Student: What surface of the target, the actinomycete ESX secretion-associated protein EspG, does this 94-residue minibinder cover?
Target: MVSRFDFTLGSVEAVVVGRALGVDVRVFPLRISHTTVDPLRFARLALRVHEDLQDRGLSTRGELDPGVRTAFELLGDHRVTVTASGTDSRAGDLALHAATDGAQALVIRQAPGEDRLWFSLFPDEELVPRVAGSLTPADPAPGTPLSVSRREDERPRSALAALRQAEEEFDEEETEAFGSLQVTTVVRSRRPARARAVSEEDRLDEVLAAPRRGGGYFTAHGRGRHGERRSAIPVTWLDTEDGRYLVSTRTDATGTITATYAPAGFPAVAEAVRDMIAAVY
Starting binder: SMEELIRELYEELKKLALKDPELANQIADIVEEISFSDSEEAEELVEELLDKAKEIIKAGPDEIEELKKEANEILDKAKELIIKEKREAERKSQ

A model of the two together, with the target as the first chain:
């Protein structure tokens, strides 16, 4: 078992190695657009790639280094994937794909503006801090989490249309009169709060007005205990000149959408990533 | 194809997250669920979301609220499709 191994490949090299091992390296969010279907051109390309890998010590006597092989095998057969896709005004784009089987983890990071993929193979215990640590460093934004409901009814439905929808659902579920959700067109612009002087909406306006340094989102996928496909709710990050927020939305039982802007330093980002991974195991 | 549309949409979502992180999060959440659909209707909705995201990214102050309203209409249609397909899957598994 290879516990730690780092190497780089260009996108063409990665495709050639992947094809040799029966693994498709073209995974989100990596930008790998070069593929050739011409068998003769591909064979010549593979020979050049093989020579380059041998010169770099990533292949010996026609056999791939065990670390390279393990990395690609994990990419092709794993329990969970995690991605990070984002942009930063100074560092450029972040493109990261991670895979884990619960014992080992692989991170593939694509360099902005270059045809270079950075592969890192390491024990699974390091996955969360490495994914969270891939973001450009940023302090948490000041303050406490903000939670606001949508101010305006974004749907074109009138109160009458909402009532018709509720009637149709009620007719289907009359034996569960208790199961009918209250349908309302009320836009909840603020929670009934204890005596607060400044609304969360005013604080949100300050967040939305702050200049952006970057942002992006995490995704996670896995196969469940019985092989079912599972996805985590994506987590969005927003970097302002005042610091980093994690942004999420949820819909409550009444259909109201609530957004939460949570100041987030490294520990909070790591916790969010950890929770996403746990949700798809 | 659906896979190509989803990849392109996720690329636009990076830009959208800077301008409207709530909408970006809502679109990402819906795309995560609708990506499992094989239907042409699902593919059309993803394409509509992609086009709308591109428009919102470029929008000025005078246009942006109407465009967001249109985006939310598309999201509602996608939510309805997901619910419909889940109900059909449950009936088949019974």
């Amino acid at each position: 078992m290879v516990s730690r191994f780092d190497f780089t490949l260009g996108s063409v090299e990665a495709v050639v190695v992947g094809r040799a091992l029966g693994v498709d390296v073209r995974v989100f969010p990596l930008r790998i657009s070069h593929t050739t279907v011409d068998p003769l051109r591909f064979a010549r390309l593979a020979l050049r790639v093989h020579e380059d890998l041998q010169d770099r010590g990533l292949s010996t006597r026609g056999e791939l280094d065990p670390g390279v092989r393990t990395a690609f095998e994990l990419l092709g057969d794993h329990r969970v994937t995690v991605t990070a896709s984002g942009t930063d005004s100074r560092a450029g784009d972040l493109a990261l794909h991670a895979a884990t089987d619960g014992a080992q983890a692989l991170v593939i990071r694509q360099a902005p503006g270059e045809d270079r993929l950075w592969f890192s193979l390491f024990p699974d215990e390091e996955l969360v801090p490495r994914v969270a640590g891939s973001l450009t460093p940023a302090d948490p934004a000041p303050g406490t989490p903000l939670s606001v409901s949508r101010r305006e009814d974004e749907r074109p439905r009138s109160a009458l249309a909402a009532l018709r929808q509720a009637e149709e659902e009620f007719d289907e579920e009359e034996t569960e009169a208790f199961g009918s959700l209250q349908v309302t067109t009320v836009v909840r612009s603020r929670r009934p709060a204890r005596a607060r002087a400044v609304s969360e909406e005013d604080r949100l306006d300050e967040v939305l007005a702050a200049p952006r340094r970057g942002g992006g989102y995490f995704t996670a996928h896995g196969r469940g205990r019985h092989g079912e496909r599972r996805s985590a709710i994506p987590v969005t990050w927003l970097d302002t000149e005042d610091g980093r927020y994690l942004v999420s939305t949820r819909t409550d039982a009444t259909g109201t959408i609530t957004a939460t802007y949570a100041p987030a330093g490294f520990p909070a980002v790591a916790e969010a990533v950890r929770d996403m991974i746990a949700a798809v195991y | 194809s659906m896979e190509e549309l989803i990849r392109e949409l996720y690329e636009e979502l990076k830009k959208l997250a800077l301008k409207d992180p709530e909408l970006a999060n809502q679109i990402a959440d819906i795309v995560e669920e609708i990506s499992f659909s094989d239907s042409e209707e699902a593919e059309e909705l993803v394409e509509e979301l992609l086009d709308k995201a591109k428009e919102i990214i470029k929008a000025g102050p005078d246009e942006i609220e109407e465009l967001k309203k249109e985006a939310n209409e598309i999201l509602d249609k996608a939510k309805e499709l997901i619910i419909k397909e889940k109900r059909e899957a449950e009936r088949k598994s019974q």

Tutor: Its first two helices lie across a sheet and neighboring loops, including target F28, Y217 and P234. Every structure and binding effect here is computed, with nothing measured.

Student: Binder E11 forms a salt bridge with target R31, near the like-charged target D93. Judge the E11H mutant: does predicted binding drop?

Tutor: Yes, sharply, and no reliable pose emerges. Histidine is mostly neutral, so it probably forfeits the salt bridge.

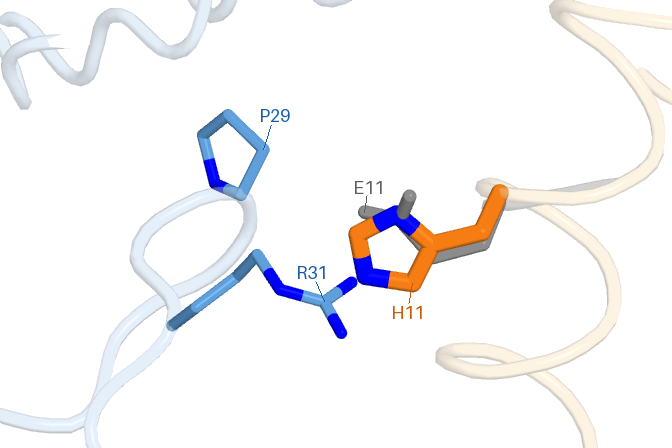
E11H overlaid on the earlier pose near target P29 and R31, with the old side chain gray, the new orange and target residues blue. Each close-up shows one of several predicted models, with close polar atoms joined by dashes; some don't hold up in repeat predictions, and the text doesn't count them.

Student: Binder Q26 rests against target T249 and I257. What happens to predicted affinity with Q26N?

Tutor: It falls steeply, leaving the placement uncertain. The shorter amide may not reach those residues.

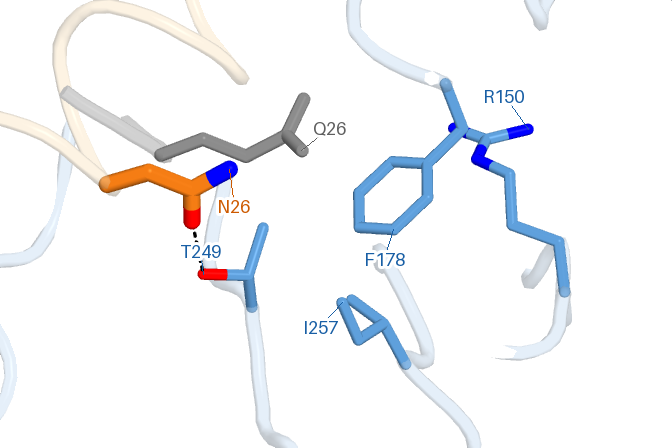
Q26N with target R150, F178, T249 and I257.

Student: Which direction does modelled affinity move if that glutamine becomes lysine, Q26K?

Tutor: Far downward, again without a dependable pose. Lysine has the reach, but may bring positive charge too near target R150.

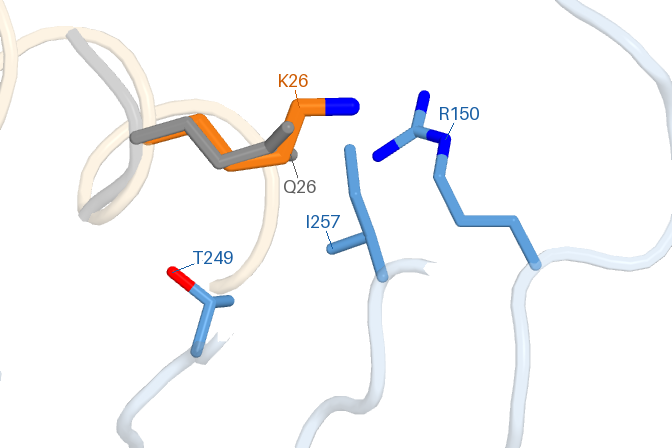
Q26K overlaid on the earlier pose, with target R150, T249 and I257.

Student: Binder N25 hydrogen-bonds to target T236, T249 and the P234 backbone, and touches S248. What's N25L likely to do to predicted binding?

Tutor: Likely diminish it greatly; the model finds no convincing complex. Leucine's side chain cannot make those bonds, which may matter in this design.

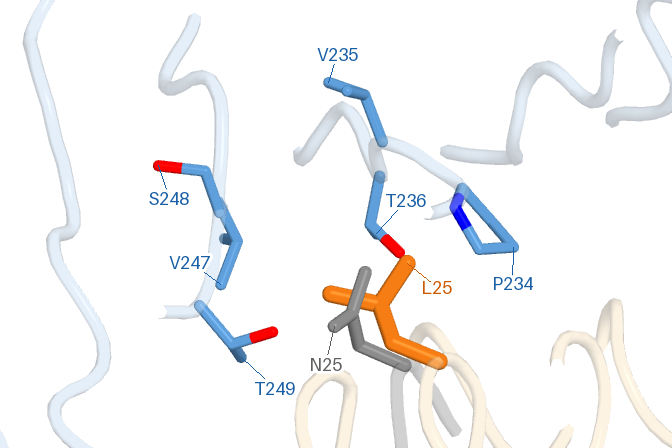
N25L with target P234, T236, S248 and T249.

Student: Binder Y10 lies against target F28 and Y217, with a backbone hydrogen bond to Y217. Judge Y10W: does computed binding drop?

Tutor: Yes, heavily, with no trustworthy pose. The larger double ring may not fit here.

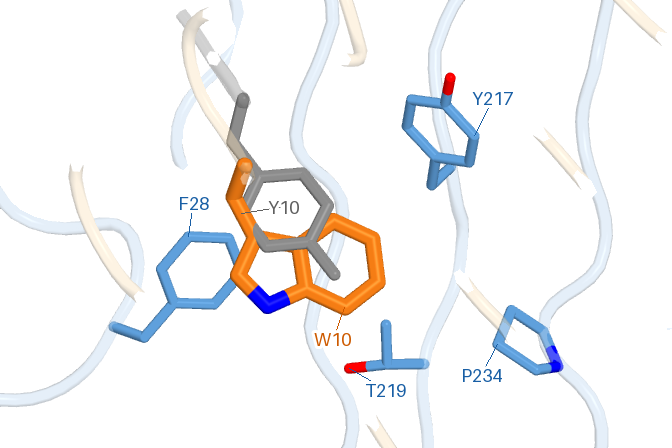
Y10W with target F28, Y217, T219 and P234.

Student: And what happens to predicted affinity with Y10F at the same spot?

Tutor: It holds about steady. Phenylalanine keeps the same contacts, suggesting the hydroxyl is dispensable. The working design, the best so far, is still the starting one.

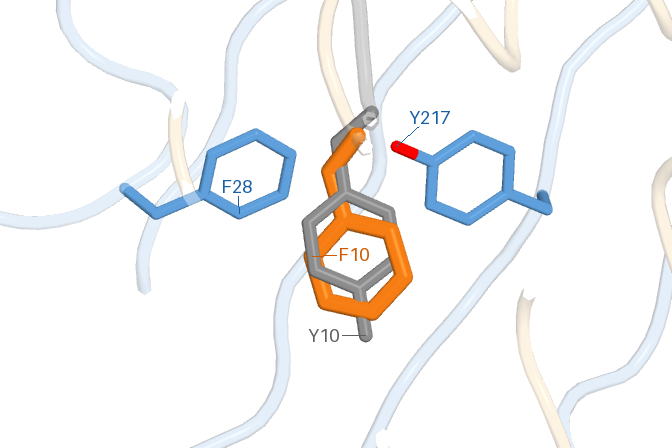
Y10F with target F28 and Y217.

Student: Binder A28 sits against target P234. Which way does expected affinity move with A28D?

Tutor: Far downward, and the pose becomes uncertain. Pressing a carboxylate against proline probably costs it water without supplying a partner.

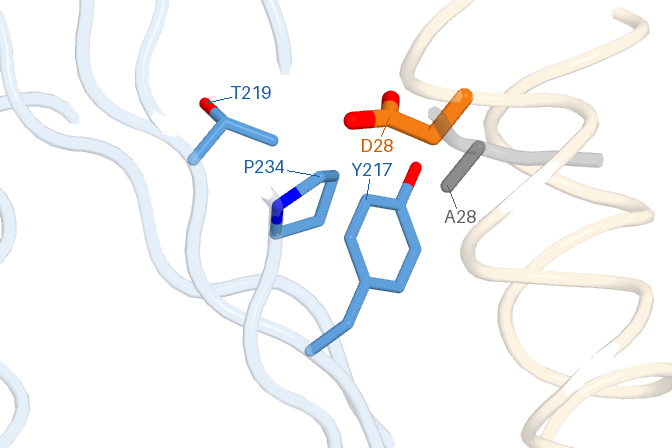
A28D with target Y217, T219 and P234.

Student: Binder L13 leans on target Y217. What's L13Y likely to do in the model?

Tutor: Likely weaken binding greatly, with no settled pose. A rigid ring may crowd a space that suits leucine.

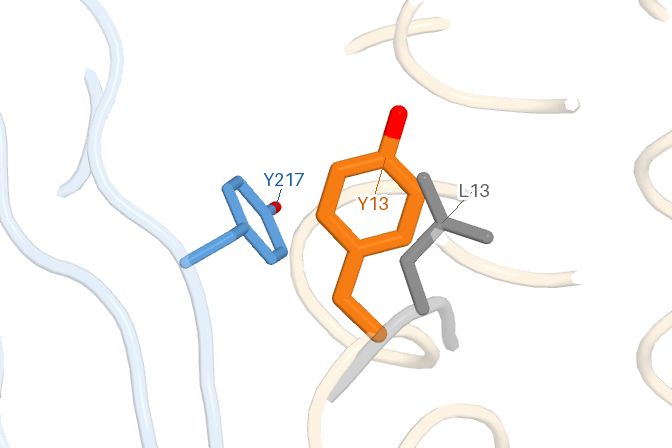
L13Y overlaid on the earlier pose, with target Y217.

Student: Binder K19 only grazes target R212. Judge K19R: does predicted binding drop?

Tutor: Yes, steeply, and no credible pose remains. The charge is unchanged, and so faint a contact doesn't explain the loss.

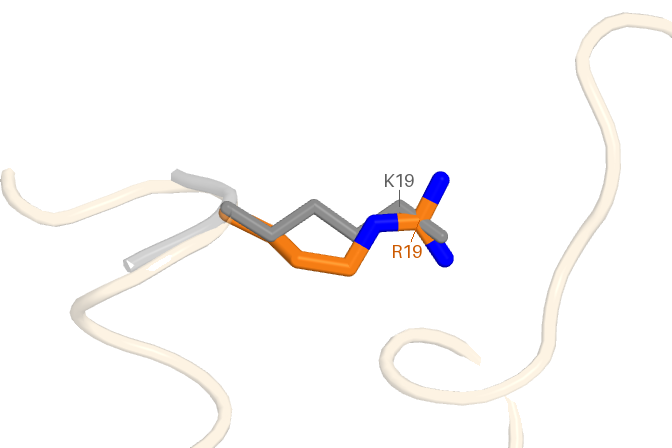
K19R, with no target residue close enough to draw.

Student: Binder L5, in helix 1, has no lasting target contact. What happens to computed affinity with L5K?

Tutor: It rises, and L5K joins the working design. Lysine makes no lasting contact either, so the contacts leave this gain unexplained.

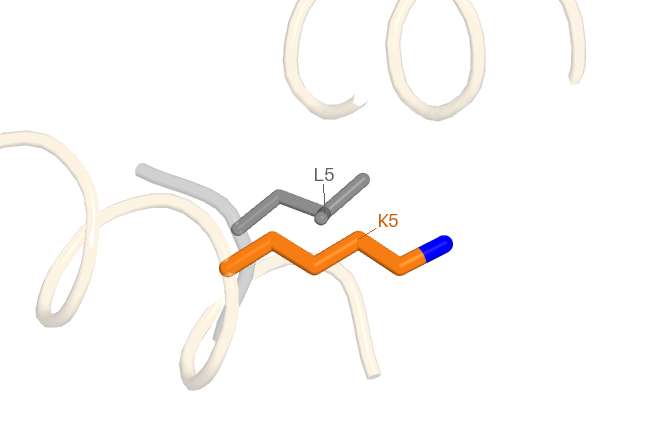
L5K, with no target residue near enough to show.

Student: In this working design, binder E32 touches target T219. Which direction does predicted affinity move with E32W?

Tutor: Upward, so the mutation is kept. Tryptophan hydrogen-bonds to target H221 and lies against it, R229, R230 and S231; that broader coverage may help. Meanwhile binder A28 gains target Y217, while binder N25 loses target S248 and its bond to the T249 backbone.

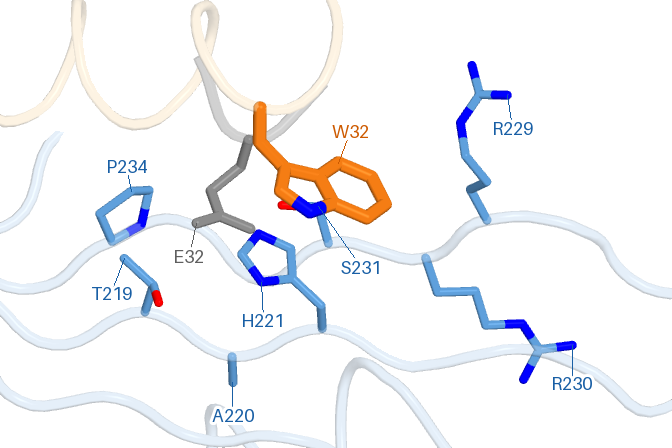
E32W with target T219, H221, R229, R230 and S231.

Student: Binder N25 now touches target P234 and hydrogen-bonds to T236 and the V247 backbone. What's N25L likely to do to predicted binding here?

Tutor: Likely little, and asparagine stays. Leucine nestles against target P234, V235, T236, V247 and S248. Packing may offset the lost bonds in this setting, though the same mutation fared badly in the starting design.

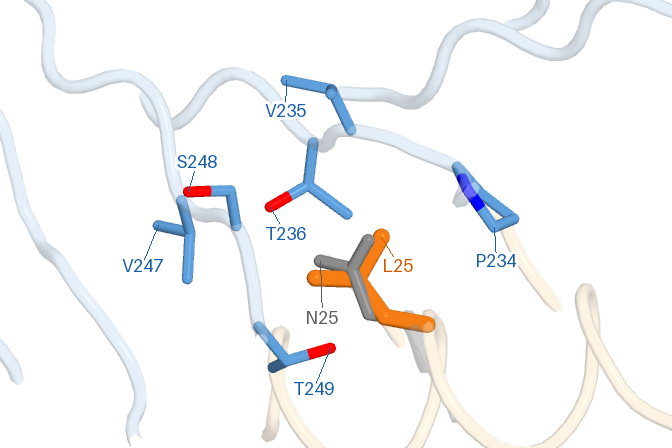
N25L with target P234, V235, T236, V247 and S248.

Student: Binder L18 contacts target T87, R212, G214 and G215, with a backbone hydrogen bond to R212. Judge L18Q: does modelled binding drop?

Tutor: Yes, it drops. Glutamine retains the backbone bond and the glycine contacts but stops packing against T87 and R212, suggesting a nonpolar side chain fits better.

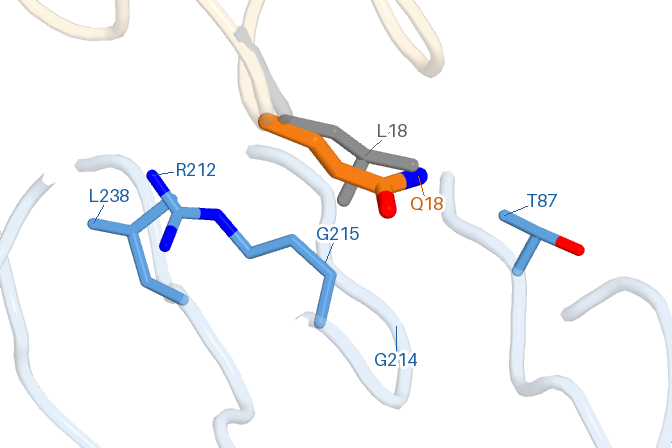
L18Q with target T87, R212, G214 and G215.

Student: Binder A17 scarcely reaches target G216, T236 and L238. What happens to predicted affinity with A17L?

Tutor: It rises, and the working design takes L17. Leucine meets all of those plus target G215 and Y217, probably filling space over the glycines. The pose shifts too: binder R7 gains target F28 and the L30 backbone, and binder L13 replaces Y10 in the backbone hydrogen bond to target Y217.

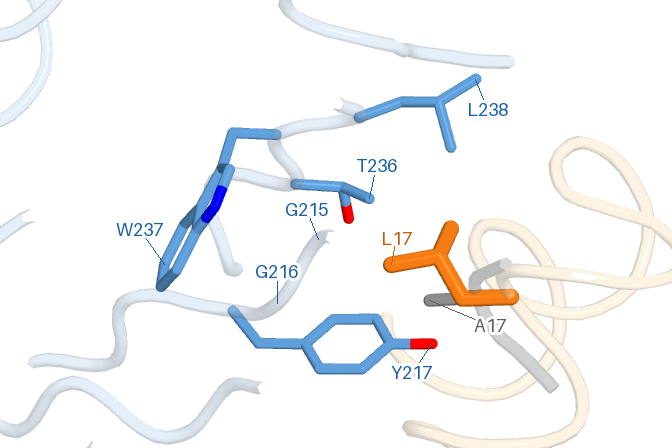
A17L with target G215, G216, Y217, T236 and L238.

Student: Binder E11 pairs with target R31 near D93, binder V31 has no lasting contact, and binder W32 now rests on target T219, H221 and P234. Which direction does computed affinity move with E11D+V31T+W32E?

Tutor: Upward, and all three carry forward. D11 keeps the salt bridge without sitting close to D93, which may ease repulsion. T31 stays off the target. The restored E32 touches T219 and P234 and hydrogen-bonds to H221 and S231. No single mutation can take the credit.

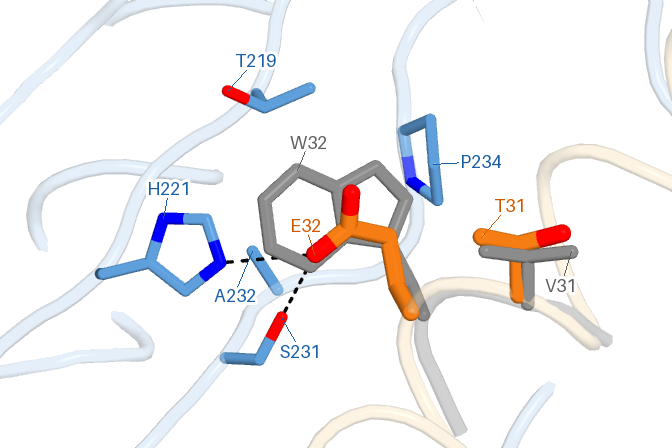
W32E and V31T with target T219, H221, S231 and P234.

Student: Binder L17 covers target G215, G216, Y217 and T236. Binder L18 touches target G214 and makes a backbone bond to R212, while binder K86 has no lasting contact. What's L17I+L18E+K86R likely to do to predicted binding?

Tutor: Likely diminish it greatly. I17 keeps the same partners and R86 stays clear. E18 touches R212 but loses G214 and the backbone bond, and binder K19 loses its own backbone bond to R212. Disturbing that loop is a plausible cause, but the mutations aren't separated.

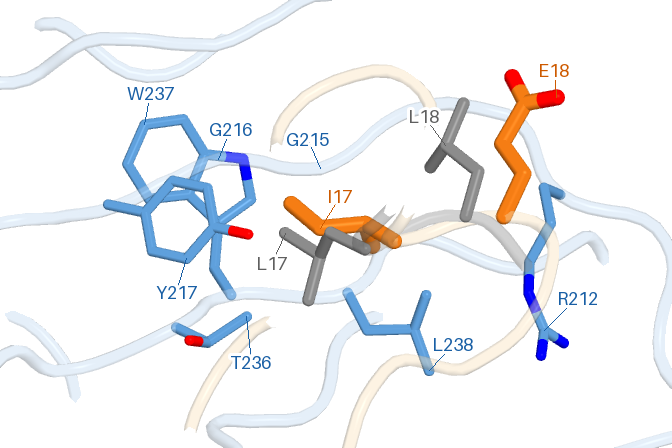
L17I and L18E with target R212, G215, G216, Y217 and T236.

Student: Binder P21, early in helix 2, sits against target R212, L238 and Y261. Judge P21L: does predicted binding drop?

Tutor: Yes, greatly. Leucine touches target V247 and Y261 instead, and the backbone bonds to target R212 and Y217 switch binder partners. Proline's compact, rigid ring may seat the start of this helix.

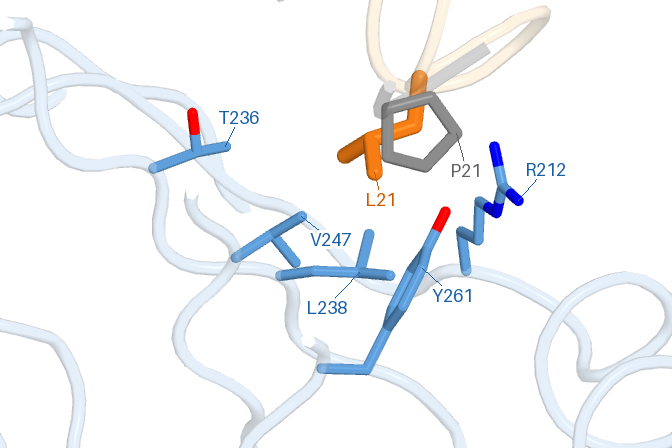
P21L with target R212, T236, L238, V247 and Y261.

Student: Which design comes out best overall?

Tutor: The one carrying L5K+E11D+A17L+V31T, with position 32 back to glutamate. It is predicted to bind far better than the start, with a confidently modelled interface.
Final binder: SMEEKIRELYDELKKLLLKDPELANQIADITEEISFSDSEEAEELVEELLDKAKEIIKAGPDEIEELKKEANEILDKAKELIIKEKREAERKSQ

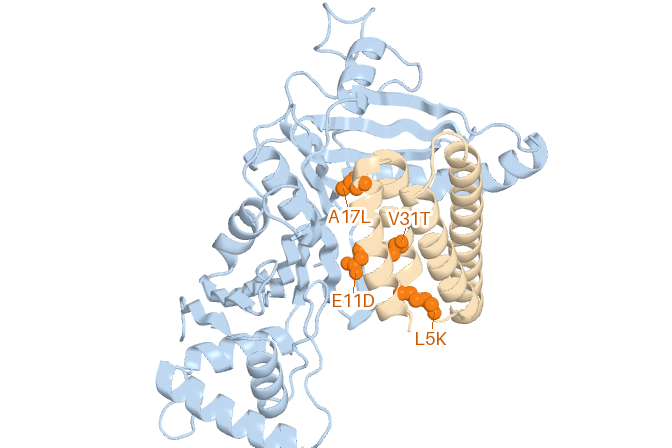
The final complex, target pale blue and binder pale orange, with side chains that differ from the start as orange spheres.

Student: So what does this target want from a binder?

Tutor: On helix 1, the predictions favor nonpolar packing around target Y217 and the glycines before it: tyrosine or phenylalanine at binder position 10, and leucines at 13, 17 and 18. They also favor an acid at 11 facing target R31.

On helix 2, they favor proline at 21, glutamine at 26 against target T249 and I257, and alanine at 28 beside target P234. Asparagine at 25 supplies hydrogen bonds, and leucine matches it in only one setting. Either glutamate or tryptophan at 32 can engage target H221. Binder K14 and E22 form salt bridges with target D93 and R150, though no mutant tests them.

The predictions argue against bulkier side chains at binder 10, 13 and 21, histidine at 11, glutamine at 18, arginine at 19, asparagine or lysine at 26, and aspartate at 28.